Substitutions in a minibinder directed at a global nitrogen transcriptional regulator

The target was the global nitrogen transcriptional regulator from Hypnea.

Target sequence: MKWLNYFLNFNIPFYIYKLNTNDSIIFSSNIKINQPMIILHGIIYIIKNFHNNKKTTIAILGAENILYINQIKNKNCHYKIIAISKSFLISFQWKNLVNINKNLQHLIFKELIKLYTKTNNKYEIMSIIMSHKYIKNRVIQLILLYARDFGNINQKNITISHYISQYTIGTISGSTRTTINRVLKDLSYNKFVKYSIDRKITINMHYFYIIKIKK

Starting binder sequence: SEEELAELLAVLEATGAPGFPFLGRDNPLSRTYELPDEIDPADAERMQRRVRRQLRRVRRRRRRR

Co-folded model of the target and the binder:
Amino acid sequence: MKWLNYFLNFNIPFYIYKLNTNDSIIFSSNIKINQPMIILHGIIYIIKNFHNNKKTTIAILGAENILYINQIKNKNCHYKIIAISKSFLISFQWKNLVNINKNLQHLIFKELIKLYTKTNNKYEIMSIIMSHKYIKNRVIQLILLYARDFGNINQKNITISHYISQYTIGTISGSTRTTINRVLKDLSYNKFVKYSIDRKITINMHYFYIIKIKK
Amino acid sequence: SEEELAELLAVLEATGAPGFPFLGRDNPLSRTYELPDEIDPADAERMQRRVRRQLRRVRRRRRRR
């Protein structure tokens, strides 16, 4: 609500994107300058597509995160945002922030720095996860990250109420659905991960401490 | 708060996306949007008016309860 109210009260031009699961936004190789987006609600992931179908995942983002892509040079790559859950994003242009009162401008930029800081932390964590040599390690870390950012803690478990498919885990981790299925079977055998009847992922809190980094 | 989140979601559900959707090439049951070069002032004004209208409607319903 906060960001929507800022944009309404300060008369800042904006668009709202409504994304159902698997809906996407593409950014062409001719990067759109100065149009960031704030996630108001939902869960998305960002992929960078290179020449020859090579892909890398940049982050998994949610509320209080900001997308800002206009600083990247065009070398046969483009970015794609894909919704994991129903999501709402607000887009705006930097140039339109110049036209507001300087005191209001100061307030908005102060709040934007907080969003950038939170988002940069998520970029850093994703970079660390993707640096793991072995797919099993990447998948474990991704599941723990997703649980940390979007899960609900109960007595002995953390439950992920926001469904994420084995196909999507495969896409994010740079693997196939077959490999993800094998890794998840192994994790389930060790009681690390459990699928419920309503497709919720439950993680044993004993294994959670690896991803329990400071925020 | 939960009440503020519900208000936000109710307003956002009533709000449309800008531009023309593209059918998803990776999944035929999904939509793909292309980010426009600029935000058209006329479209932005229509968006803002629509959001304000929905906000008033949601708040009126809560007062009647």

All structures and binding outcomes described here were computed predictions, and none was measured experimentally.

1. With L12K in its first helix, the binder was predicted to hold the target more loosely than the starting design, which remained the baseline. Leucine had packed against target I16, L40 and F88, whereas lysine lay against target K18 and F88, and binder E13 lost its salt bridge to target K18. A positive charge was probably ill suited to a hydrophobic patch bordered by another lysine.

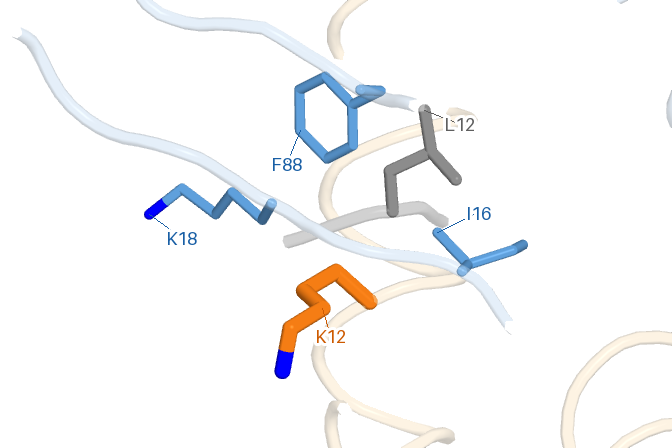
L12K beside target I16, K18 and F88, with the old binder laid onto the new pose, the old side chain in gray, the new in orange and target residues in blue. Only one of the repeated predictions is pictured each time, with dashes for its possible hydrogen bonds; the text counts only contacts that most of the models share.

2. The E4R design showed essentially unchanged predicted binding and was not retained. Both side chains at this first-helix position only grazed target M1, which may explain why reversing the charge mattered so little.

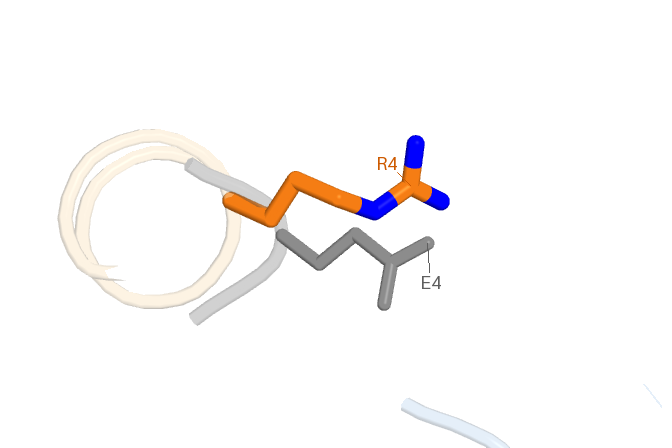
E4R, with no target residue close enough to be drawn.

3. In silico, the affinity of the E38D design was on par with the baseline, which was kept. The shorter acid exchanged a salt bridge to target K95 for a hydrogen bond to target Q93, suggesting that the salt bridge from this binder loop was replaceable.

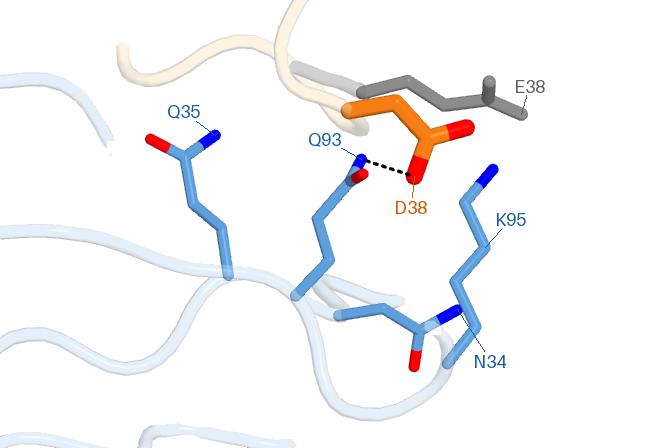
E38D with target N34, Q35, Q93 and K95.

4. The modeled complex suggested that P41E tightened binding, and this design became the baseline. Neither residue made a steady contact with the target, so the contacts did not explain the gain. Glutamate may have better suited the start of the binder's second helix.

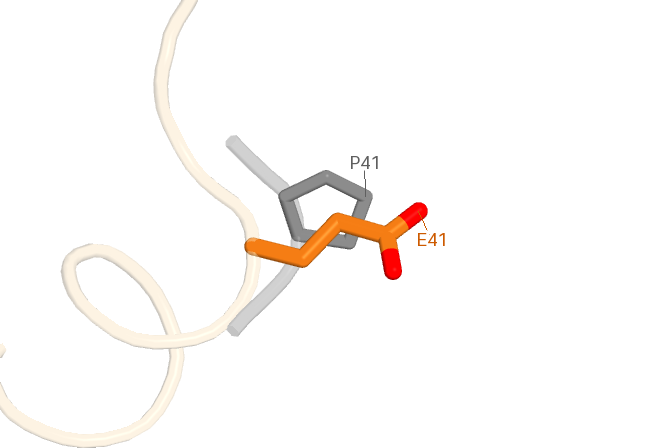
P41E, with no target residue near enough to be shown.

5. According to the prediction, the L5Y/V11A/D37P/E45R design bound better than the baseline and replaced it. In the first helix, L5 had only brushed target H41, whereas tyrosine packed against target M1 and H41 and hydrogen-bonded to the latter. V11A removed a marginal contact with target L4. In the loop after the binder's strand, D37 had made little contact, but proline rested on target I31 and formed a backbone hydrogen bond with target N34. In the second helix, arginine reached target P13 where glutamate had no steady partner. These added contacts plausibly underlay the gain, although this design alone could not apportion the credit.

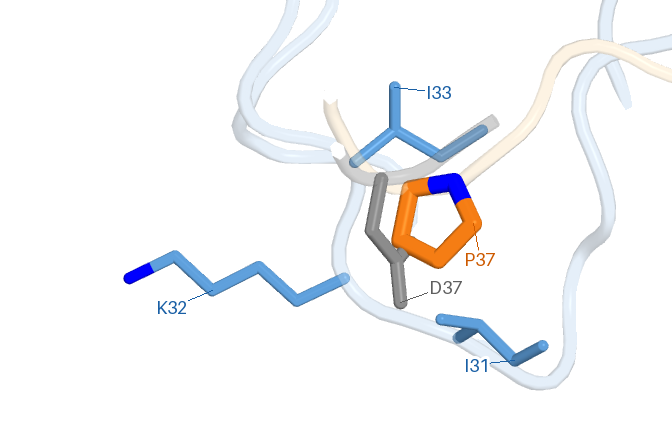
D37P with target I31, K32 and I33.

6. For I39L, computed affinity stayed level, and isoleucine was retained. Leucine in this loop lost contact with target S91 but preserved the packing against target Y15, Q35, F92 and Q93, along with the backbone hydrogen bond to Q93. The site appeared to accept either shape of a similarly sized hydrophobic side chain.

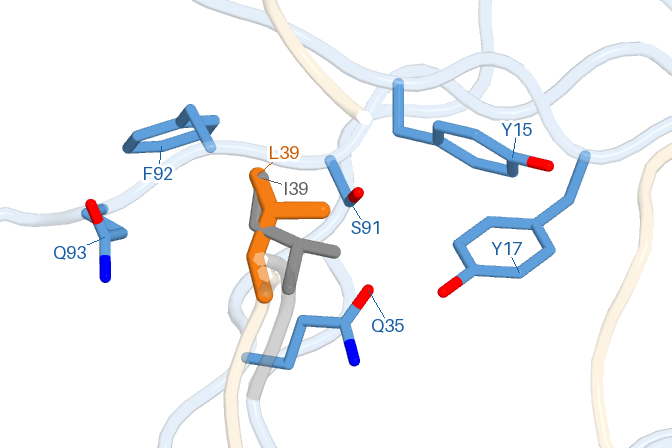
I39L with target Y15, Y17, Q35, S91, F92 and Q93.

7. With L35P, the binder was predicted to bind much like the baseline, which stayed in place. Just beyond the binder's strand, leucine had contacted target I25, F27, Q35 and M37 and formed a backbone hydrogen bond with target I26. Proline, which has no amide hydrogen, lost that bond and packed against target I25, I33 and M37. Its nonpolar ring may have supplied enough packing to compensate.

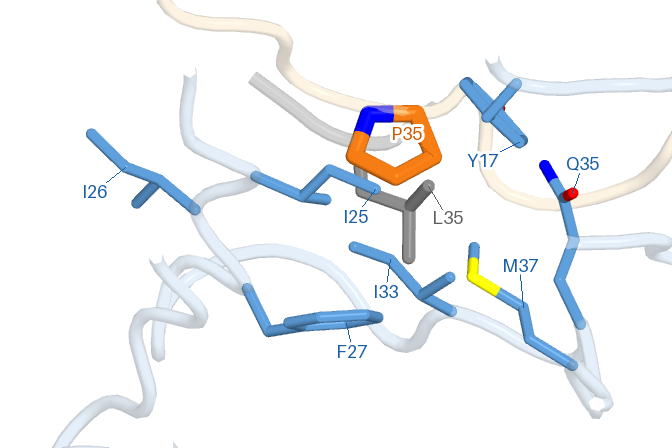
L35P with target residues including I25, I26, F27, I33 and M37.

8. The Y5H/L12V/P37Y/V51I design showed greatly reduced predicted binding and was discarded. Histidine lost the tyrosine's contacts with target H41, the smaller V12 no longer reached target L4, and Y37 lacked the backbone bond to target N34. Binder E13 also lost its salt bridge to target K18. In the second helix, I51 added contacts with target L4, L8 and I16, and new backbone bonds formed to target K18. The losses may have outweighed these gains, but no single substitution could be blamed.

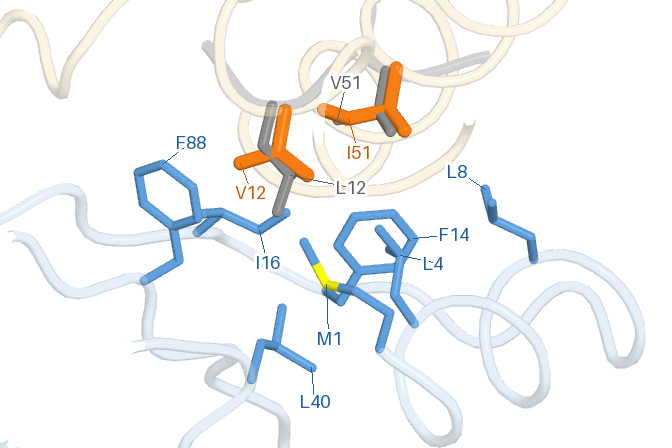
L12V and V51I with target M1, L4, L8, F14, I16, L40 and F88.

9. In silico, the affinity of the R31N design declined relative to the baseline, so arginine was kept. Both residues made the same backbone hydrogen bonds to target D23 and S24, leaving the decline unexplained by their contacts. Asparagine generally favors strand conformations less than arginine does and may have destabilized the binder's strand.

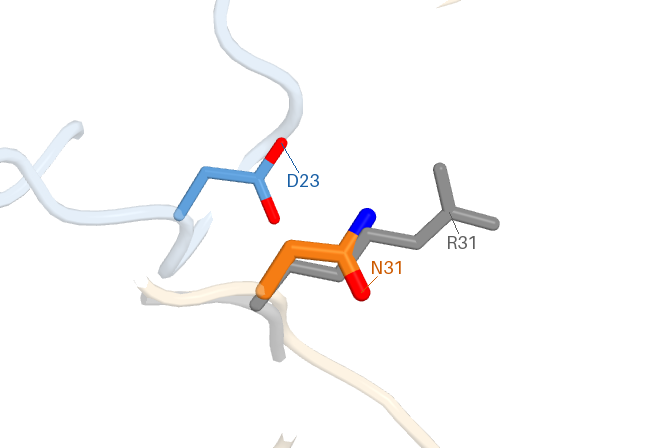
R31N with target D23.

10. The modeled complex suggested that L8A/L9A/L35G/E41D loosened binding substantially, and the baseline stood. In the first helix, A8 lost target L4, while A9 kept only faint contact where leucine had packed against target M1, H41 and F88. G35 preserved the backbone bond to target I26 but gave up the packing against target I25, F27, Q35 and M37. D41 gained a hydrogen bond to target N96, which glutamate had only skimmed. Loss of hydrophobic bulk was the likeliest cause, although the individual effects were not separated.

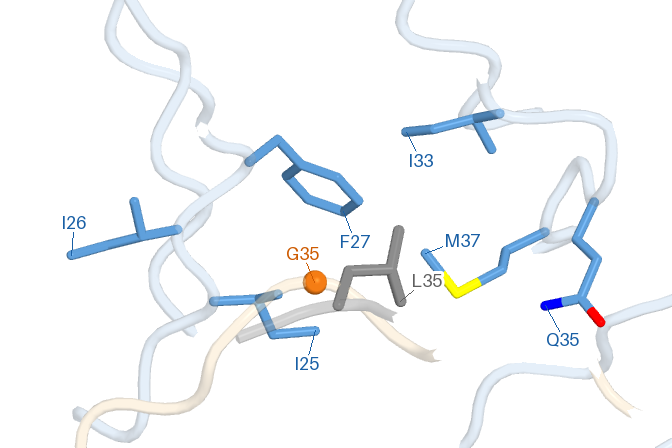
L35G with target I25, I26, F27, I33, Q35 and M37.

11. According to the prediction, the E4D/E13K/E34W/I39V design bound far worse than the baseline, and it was set aside. The shorter D4 lost the hydrogen bond to target N5, and W34 lost that to target S28. K13 forfeited the salt bridges to target K18 and K86, placing a like charge near those lysines. V39 still packed against target Y15 and Q35, but no longer against S91, F92 or Q93. The charge reversal and reduced packing were plausible causes, though neither was tested alone.

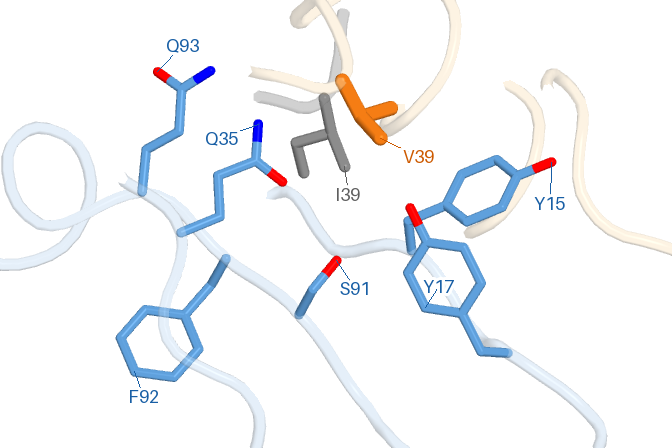
I39V with target Y15, Y17, Q35, S91, F92 and Q93.

12. For Q48E, computed affinity was about the same, and the substitution was not carried forward. From the second helix, glutamine had hydrogen-bonded to target N11 and the backbone of target F7 and I12. Glutamate, lacking the amide donor, kept only the packing against target F14, which suggested that those bonds contributed little overall.

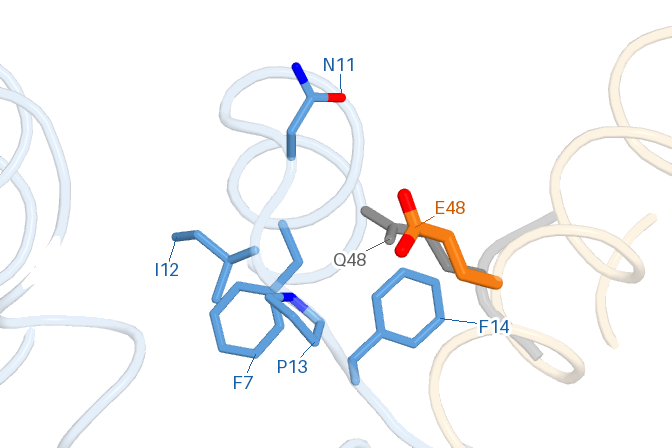
Q48E with target F7, N11, I12, P13 and F14.

13. With the reversion Y5L, the binder was predicted to bind more loosely, so tyrosine stayed. Leucine maintained contact with target M1 but lost both the packing and the hydrogen bond with target H41. This comparison isolated one substitution from design 5 and indicated that tyrosine contributed, probably by presenting an aromatic ring and a hydroxyl group to the histidine.

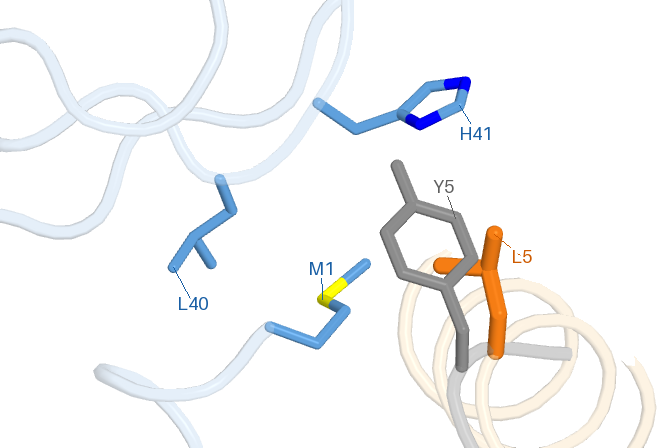
Y5L with target M1, L40 and H41.

14. The A17T design showed no appreciable change in predicted binding and was not adopted. Alanine and threonine in this loop both made only glancing contact with target K18, so the added hydroxyl apparently found no useful partner.

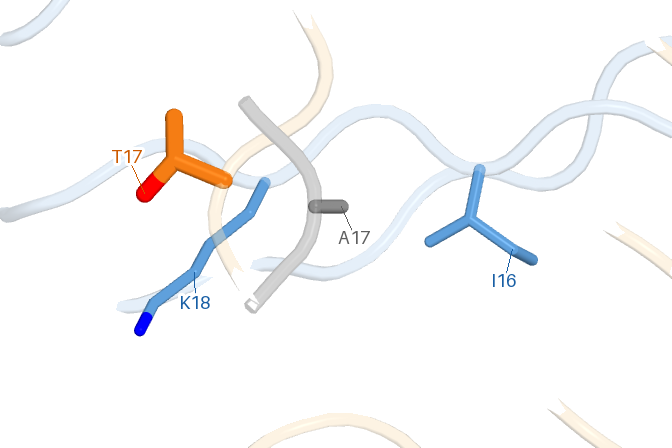
A17T with target I16 and K18.

15. In silico, the L8F design roughly matched the baseline in affinity, and leucine was kept. Phenylalanine preserved the packing against target M1 and L4 and also reached target N5, while binder E4 lost its hydrogen bond to that residue. The site seemed to accommodate a larger hydrophobic group without benefiting from it.

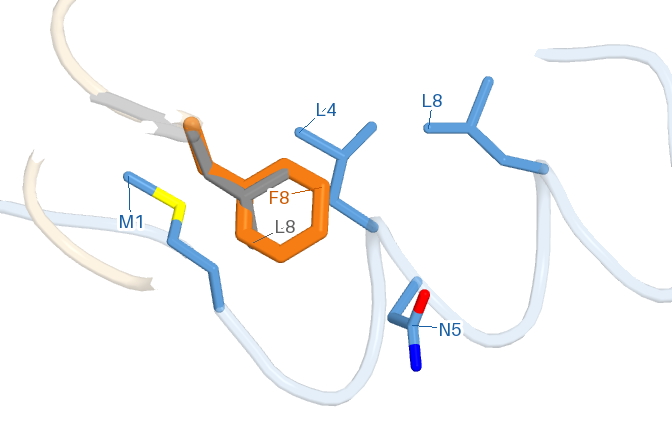
L8F with target M1, L4, N5 and L8.

16. The modeled complex suggested that E34R left binding much as it was, and the baseline was unchanged. Arginine at this strand position lost the glutamate's hydrogen bond to target S28 and only brushed target I26 and S28. Neither that bond nor the negative charge appeared necessary.

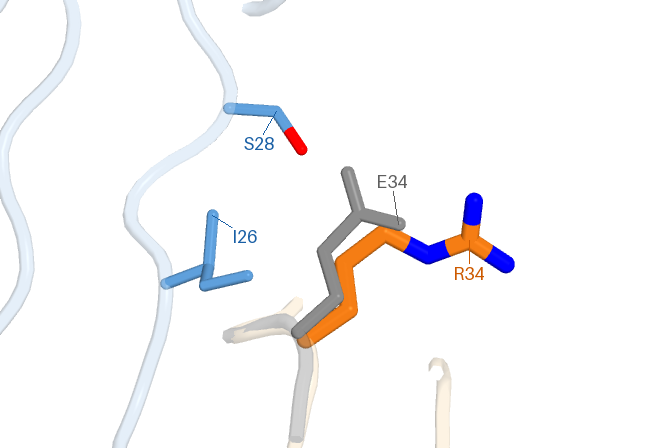
E34R with target I26 and S28.

The best design overall was design 5, which carried L5Y/V11A/D37P/P41E/E45R relative to the start. It was predicted to bind far better than the starting binder, and its interface was modeled with confidence.

Final binder sequence: SEEEYAELLAALEATGAPGFPFLGRDNPLSRTYELPPEIDEADARRMQRRVRRQLRRVRRRRRRR

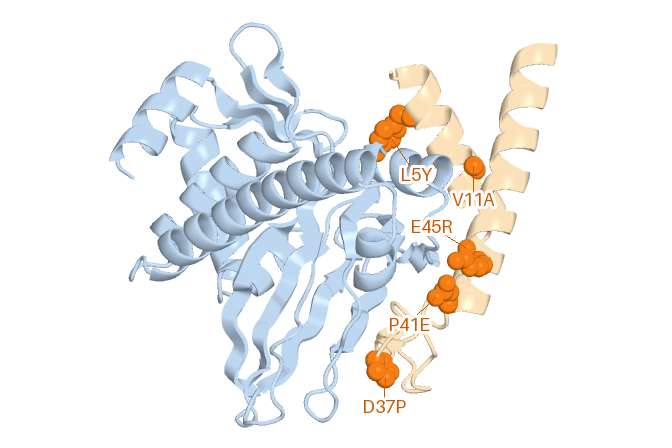
The whole final complex, with the target in pale blue, the binder in pale orange and the side chains that differ from the start as orange spheres.

Taken together, the predictions favored a first helix with a largely hydrophobic face, with binder L8, L9 and L12 covering target M1, L4, I16 and F88. Tyrosine was preferred to leucine at binder position 5, beside target H41, and glutamate at position 13 complemented target K18 and K86. The binder's strand paired with target S24 and I26 through its backbone, with arginine preferred to asparagine at position 31.

In the following loop, the models supported nonpolar side chains: leucine or proline at binder position 35, against target I25 and M37, and isoleucine or leucine at 39, against target Y15 and F92. Binder P37 contacted target I31 and N34, although its own contribution was not isolated. In the second helix, binder A44, M47 and V51 covered the surface around target F14, and glutamate was preferred to proline at 41 despite making little contact.

The single substitutions tried at binder positions 4, 8, 17, 34, 38 and 48 made little predicted difference. The predictions argued against lysine in the hydrophobic site at binder position 12. On the weaker evidence of combined substitutions, they also disfavored a positive charge at 13 and trimming the hydrophobic side chains, whether to alanine at 8 and 9, valine at 12 and 39, or glycine at 35.